User: My target is a Knr4/Smi1-like domain-containing protein from Bacillota: MYQQNQSIIYPLPTDTLLQEREVAWRVKLPDDYKGFIKKENGVIPSKRYFHFEHNEKVIDRFLSILAISGEKTEEDYDIGVVSTQLEGRIVFDEDNVGMQLIPIAALFGGDFVCLNYVKETENPSICIWYHEESYELEPAIEFLANNFTEFLAMLQD
My starting nanobody is: QVKLQESGGGLVQPGGSLRLSCASSVPVSSFDQVGWYRQAPGKQRELVAGINSGGSTYYADSVKGRFTISRDDAKNTVFLQMNSLTTEDTAVYYCNALRFGSGRIDDYWGQGTQVTVSS

This is the structural model for those sequences.
């Protein structure tokens, strides 16, 4: 269970902060993801392994949403900070005014799990983003799950 | 300039132990992830063990219970203790570090150290 995990990054995002991020990113965050991040911001989950295409993948931690952070380690796992670090390698179309890929979990090895808004801005799928194969304006992704709840159901001890 | 240097590889009999070291030219605490990878001839490189900045560890199923990754910030070194070695553990072992740096994810690799398990 993710509650009471000491890896959770405080303060927890408020509804107001999440709405501000939705406006800035030009997307709607799914209700299941919002429910999760308001309780387990930036958590290192106890169930963190999943299998994909005959390989085992391991979550390092979920990324956080912070308004202002004075802690360097917490800033390193903020979605906004990570998105800036990835820059054009998470962008398919530089003329798009909103986010197309929003990283939400770091994997060991440098890949990320992302909300995928390429097809629509309200009901994203979940994909894996590959850092070694991604180039400017050419993100390398693969489908992982239809929604956040389905992705969480894939996680194992 | 970040440099990673592995040491501690060698020849060992099945059931034996080795301890690999990865010395860093910069503070190990500055990395977001450090991992040990291995590559056997003709095979793809695989993640064997990892440790993040918060101290959380990962182990591949094939080594769980036999290998232990640890970090010594005072020595700027990451270790891989390998016990109960088998011939399937024979590979070149690489140290890898990731830093979420300014405007990019920086990926650093050592040169590798050979581990050979043979009777």
How does it sit?

Expert: All structures and outcomes here are predicted, not measured. With each chain numbered sequentially, the nanobody's Gln33 and Asn52 hydrogen-bond to target Asp60 and rest against Phe108. Its Tyr58 lies against target Tyr49, Val58 and Phe108 and hydrogen-bonds to Glu56. In CDR3, Phe100 and Ile105 touch target Phe112.

User: True or false: mutating the nanobody's asparagine 52 to lysine, phenylalanine 100 to tyrosine and aspartate 107 to histidine would improve binding.

Expert: False, the variant is predicted to underperform. It has no reliable pose, so no single mutation can be blamed, though lysine may be too long to replace Asn52 against target Asp60.

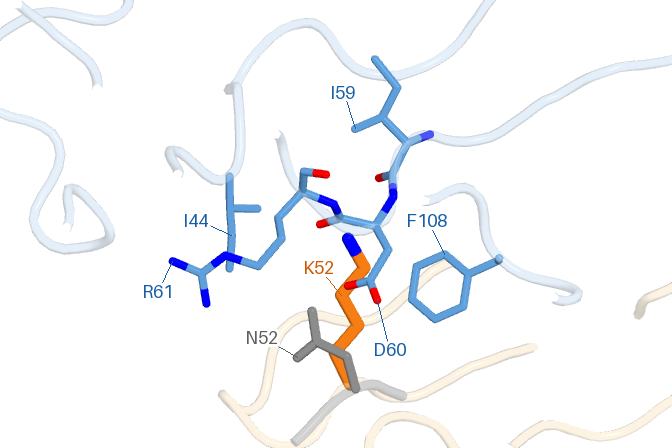
Asparagine 52 to lysine overlaid on the baseline pose, with the old side chain gray, the new orange, and target residues including Asp60 and Phe108 blue. Here and below, any dashes link polar atoms that lie close in one sampled model; the description keeps to bonds found in a majority of the models.

User: Does the variant with serine 53 to arginine, tyrosine 58 to glutamine and phenylalanine 100 to glycine lose affinity?

Expert: Yes, predicted affinity falls, and the placement is uncertain. Binder Ser53 only grazes the target, but removing two aromatic rings plausibly costs packing against target Val58 and Phe112.

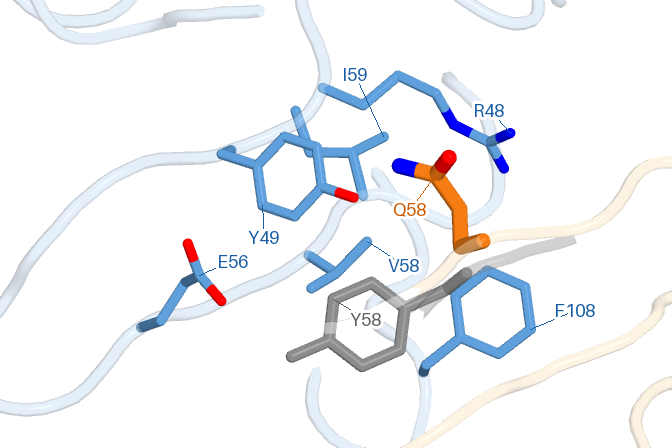
Tyrosine 58 to glutamine, with target Tyr49, Val58 and Phe108.

User: Before I order glutamine 33 to histidine with arginine 104 to serine, does it hurt binding?

Expert: Yes, modelled binding suffers, with no dependable pose. Binder Arg104 bonds to target Gln85 through its backbone, which serine could also do, so disturbing Gln33's bonds to target Asp60, Leu107 and Gly109 seems the likelier cause.

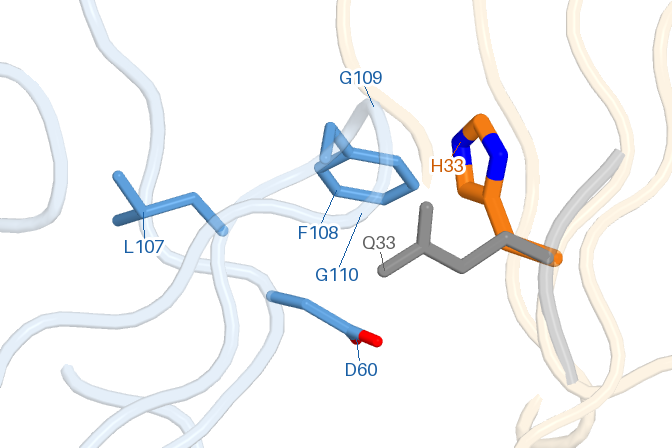
Glutamine 33 to histidine overlaid on the baseline pose, with target Asp60 and Phe108.

User: Consider glutamine 33 to asparagine, isoleucine 105 to tyrosine and aspartate 107 to asparagine. Do they raise, lower or preserve binding?

Expert: They greatly raise predicted binding, making this the baseline. The shorter Asn33 still reaches target Asp60 and Phe108. Tyr105 lies against target Phe112 and His131 and hydrogen-bonds to the Gly110 backbone. Asn107 replaces a negative charge beside target Glu132 with hydrogen bonds to that residue and the Gly109 backbone. Relieving repulsion probably helps, but this variant cannot apportion credit.

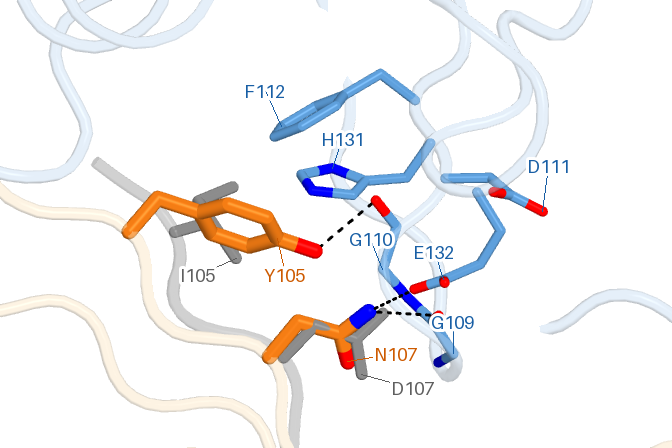
Isoleucine 105 to tyrosine and aspartate 107 to asparagine, old binder overlaid on the new pose, with target Phe112, His131 and Glu132.

User: True or false: tyrosine 58 to glycine with tyrosine 59 to histidine would outperform this baseline.

Expert: False, it is expected to underperform badly, and no clear pose emerges. Binder Tyr59 hardly meets the target, so losing the Tyr58 ring from target Tyr49 and Val58 may matter more.

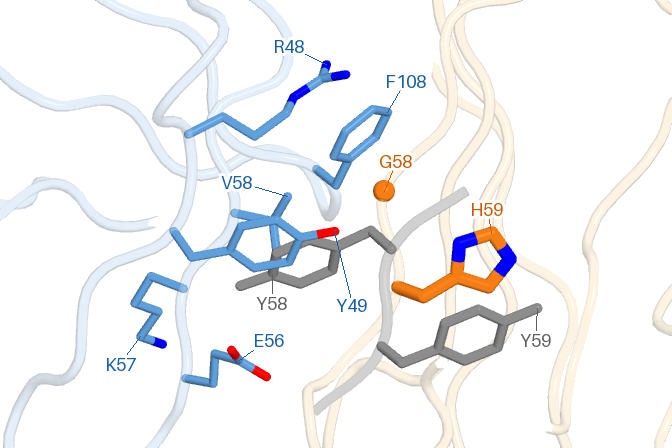
Tyrosine 58 to glycine and tyrosine 59 to histidine, with target Tyr49, Glu56 and Val58.

User: Does asparagine 96 to serine lose affinity?

Expert: Yes, computed affinity drops sharply, leaving no trustworthy pose. Binder Asn96 nestles against target Gly109 and hydrogen-bonds to its backbone. Serine is probably too short to do both.

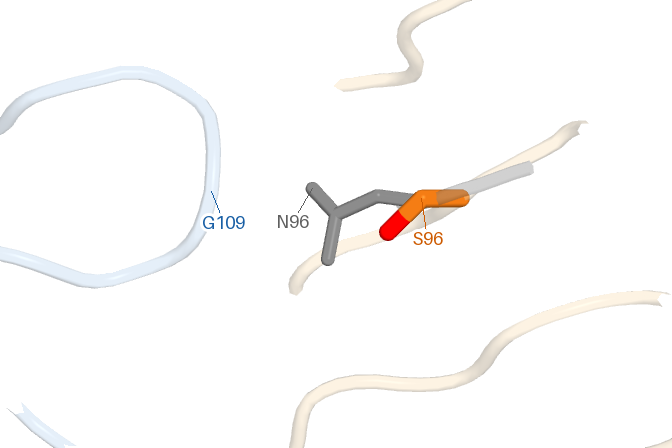
Asparagine 96 to serine, with target Gly109.

User: Before I order tyrosine 58 to leucine, does it hurt binding?

Expert: Yes, predicted binding suffers severely. The nanobody docks differently, with Leu58 against target Val97 and Thr121. The original patch at target Tyr49 and Val58 apparently needs more than hydrophobicity, perhaps tyrosine's flat ring.

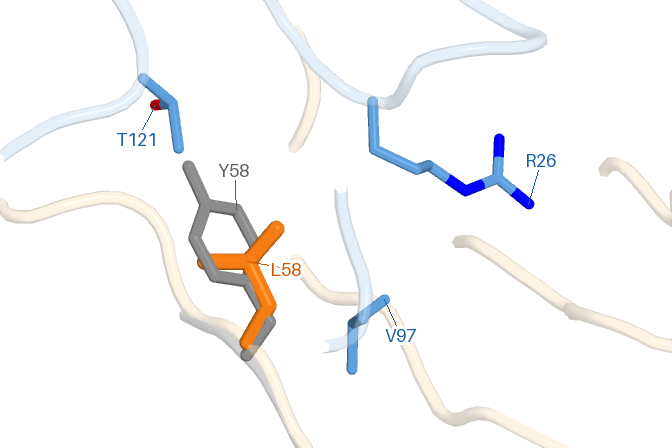
Tyrosine 58 to leucine, old binder overlaid on the new pose, with target Val97 and Thr121.

User: Consider asparagine 33 to histidine. What happens to binding?

Expert: Modelled binding falls steeply, without a convincing pose. The bulkier ring may not fit where binder Asn33 meets target Asp60 and Phe108.

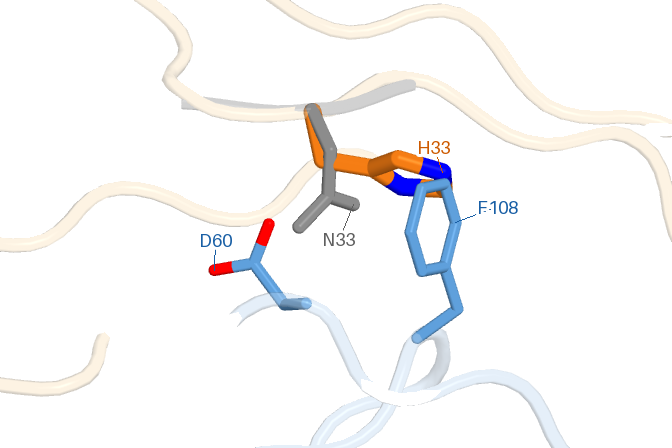
Asparagine 33 to histidine overlaid on the baseline pose, with target Asp60 and Phe108.

User: True or false: leucine 98 to serine would outperform the baseline.

Expert: False, it is predicted to underperform. Leu98 covers target Gly110, whereas serine only brushes Asp60. Binder Tyr105 also loses its bond to target Gly110 and its contact with His131, suggesting that leucine's bulk supports the loop.

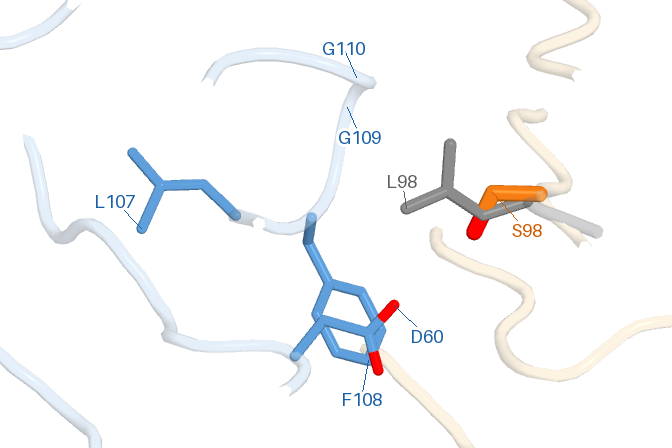
Leucine 98 to serine, with target Asp60 and Gly110.

User: Does asparagine 33 to glutamate lose affinity?

Expert: Yes, a large loss is predicted, and the docking is unresolved. Glutamate would put a longer, negative side chain beside target Asp60, probably turning a hydrogen bond into repulsion.

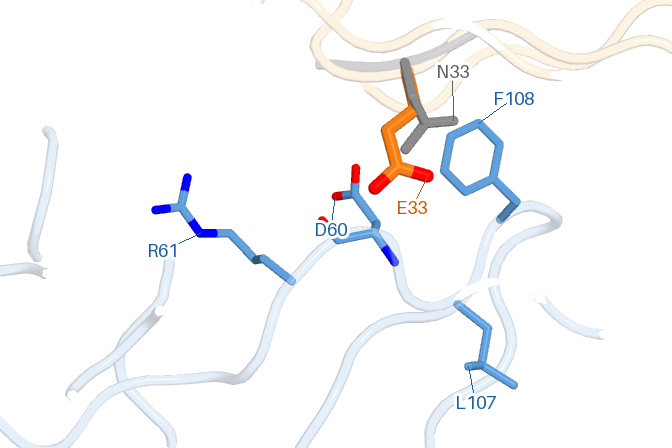
Asparagine 33 to glutamate overlaid on the baseline pose, with target Asp60 and Phe108.

User: Before I order leucine 98 to tryptophan, glycine 101 to leucine and serine 102 to tyrosine, do they hurt binding?

Expert: Yes, computed binding suffers greatly. Trp98 spreads across target Asp60, Ala106, Gly109 and Gly110, but Leu101 and Tyr102 find no stable partner. The loop loses backbone hydrogen bonds to target Asp76 and Gln85, so the added bulk may distort it.

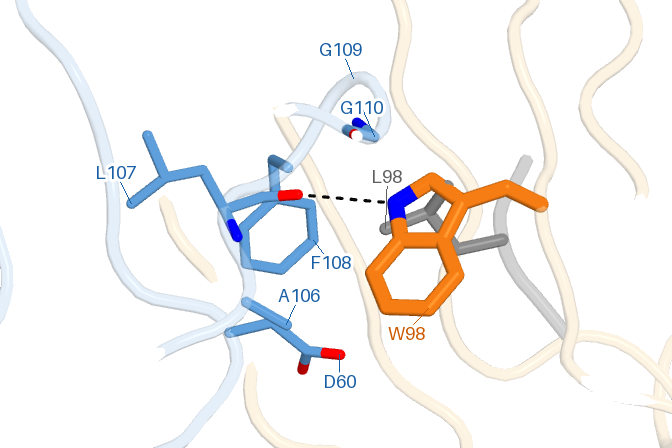
Leucine 98 to tryptophan, with target Asp60, Ala106, Gly109 and Gly110.

User: Consider arginine 104 to glycine. Does it raise, lower or preserve binding?

Expert: It raises predicted binding and joins the baseline. Both residues merely skim target Gln85, so local contacts don't explain the gain. Glycine may let the loop settle differently. Elsewhere, binder Ser53 gains a bond to target Tyr77, while binder Tyr58 leaves target Tyr49.

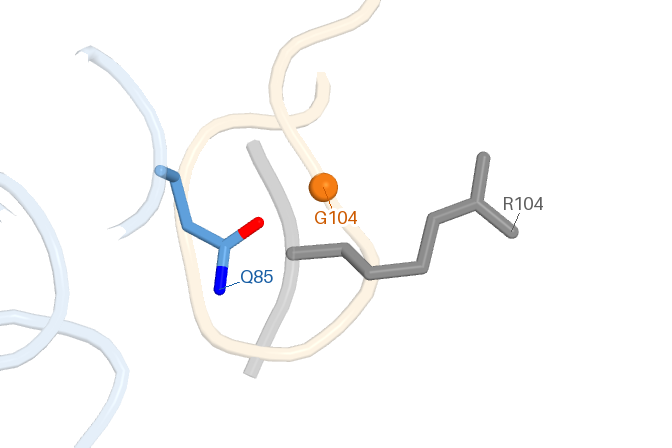
Arginine 104 to glycine, with target Gln85.

User: True or false: serine 53 to phenylalanine, tyrosine 58 to aspartate and serine 102 to glutamine would outperform that baseline.

Expert: False, the variant is expected to fare far worse and has no credible pose. The serines hydrogen-bond to target Tyr77 and Asp76, respectively, and the tyrosine covers target Val58. Disrupting any of these could contribute.

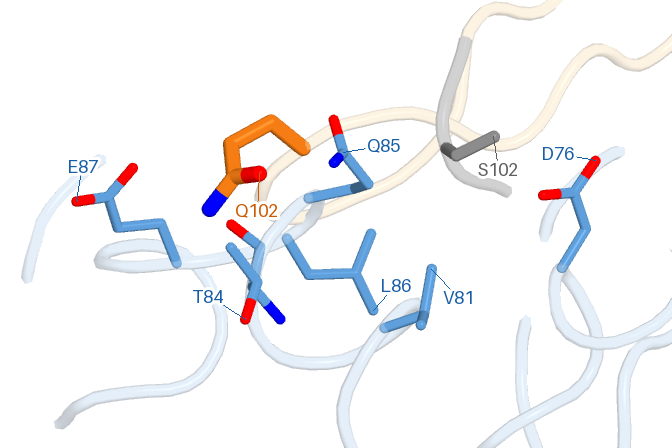
Serine 102 to glutamine overlaid on the baseline pose, with target Asp76 and Gln85.

User: Does returning asparagine 33 to glutamine lose affinity?

Expert: Yes, predicted affinity falls sharply. Glutamine still bonds to target Asp60 and adds bonds to the Leu107 and Gly109 backbones, but the nanobody shifts, breaking its Tyr37 and Ser53 bonds to target Gly109 and Tyr77. One extra methylene seems enough to unseat this interface.

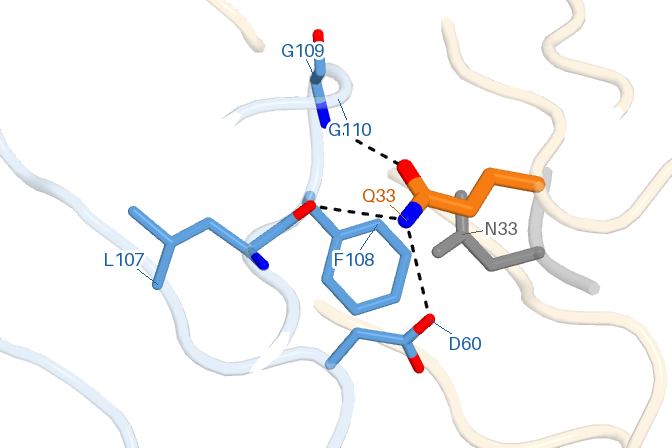
Asparagine 33 to glutamine, with target Asp60, Leu107 and Gly109.

User: Before I order aspartate 32 to asparagine with tyrosine 105 to isoleucine, does it hurt binding?

Expert: No, it is predicted to help, and both mutations enter the baseline. Asn32 removes a negative charge near target Asp76 and bonds through its backbone to target Tyr77. Ile105 gives up tyrosine's hydrogen bonds but keeps target Leu86, Phe112 and His131, adding contacts with Val82 and Gln85 and a backbone bond to Arg89. Either mutation could be responsible.

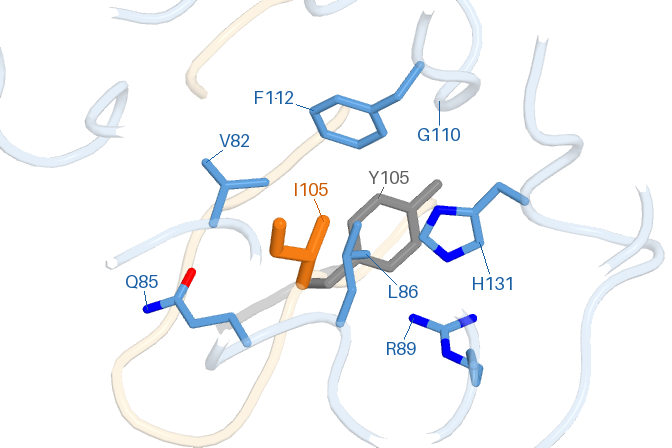
Tyrosine 105 to isoleucine, with target Val82, Leu86, Arg89 and Phe112.

User: Consider asparagine 32 to aspartate with aspartate 106 to tyrosine. What happens to binding?

Expert: Modelled binding is lower, so the baseline stands. Binder position 106 makes no lasting contact either way, and binder Ile105 loses target His131. Asp32 still engages target Tyr77, but its charge may be unwelcome around target Asp76, although this pair doesn't isolate that effect.

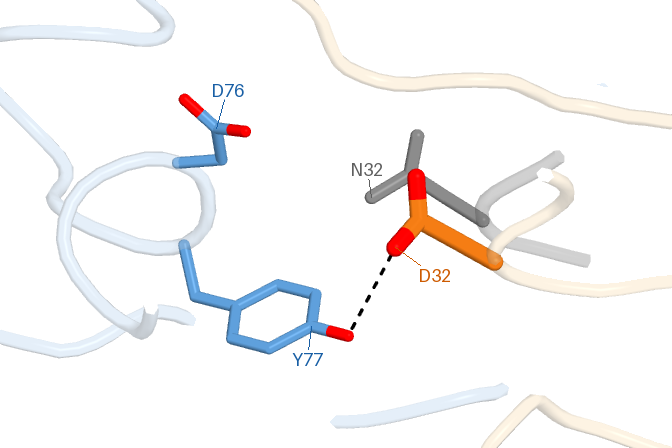
Asparagine 32 to aspartate, with target Asp76 and Tyr77.

User: Which design comes out best?

Expert: The one carrying Asn32, Asn33, Gly104 and Asn107, with a confidently modelled interface and far better predicted binding than the start: QVKLQESGGGLVQPGGSLRLSCASSVPVSSFNNVGWYRQAPGKQRELVAGINSGGSTYYADSVKGRFTISRDDAKNTVFLQMNSLTTEDTAVYYCNALRFGSGGIDNYWGQGTQVTVSS

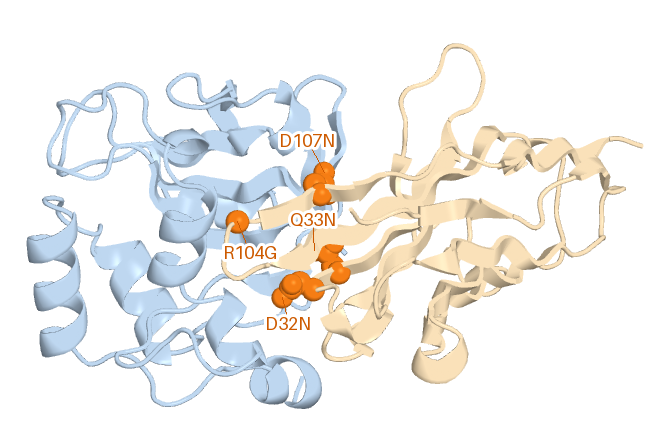
The final complex, with the target pale blue, the nanobody pale orange and side chains that differ from the start as orange spheres.

User: What does this target want from a binder?

Expert: The predictions favor short, neutral hydrogen-bonding side chains facing its acidic residues and exposed backbone. The clearest cases are binder Asn33 at target Asp60 and binder Asn96 at target Gly109. Binder Asn32 and Asn107 fit the pattern, though neither is changed alone.

They also favor hydrophobic cover from the binder: Tyr58 on target Val58, Leu98 on target Gly110, and Phe100 and Ile105 around target Val82 and Phe112. At binder position 104, glycine is preferred to arginine.

They disfavor longer or charged residues at binder position 33, shrinking positions 96 or 98, replacing Tyr58 with a nonaromatic residue, and adding several bulky side chains to CDR3 together.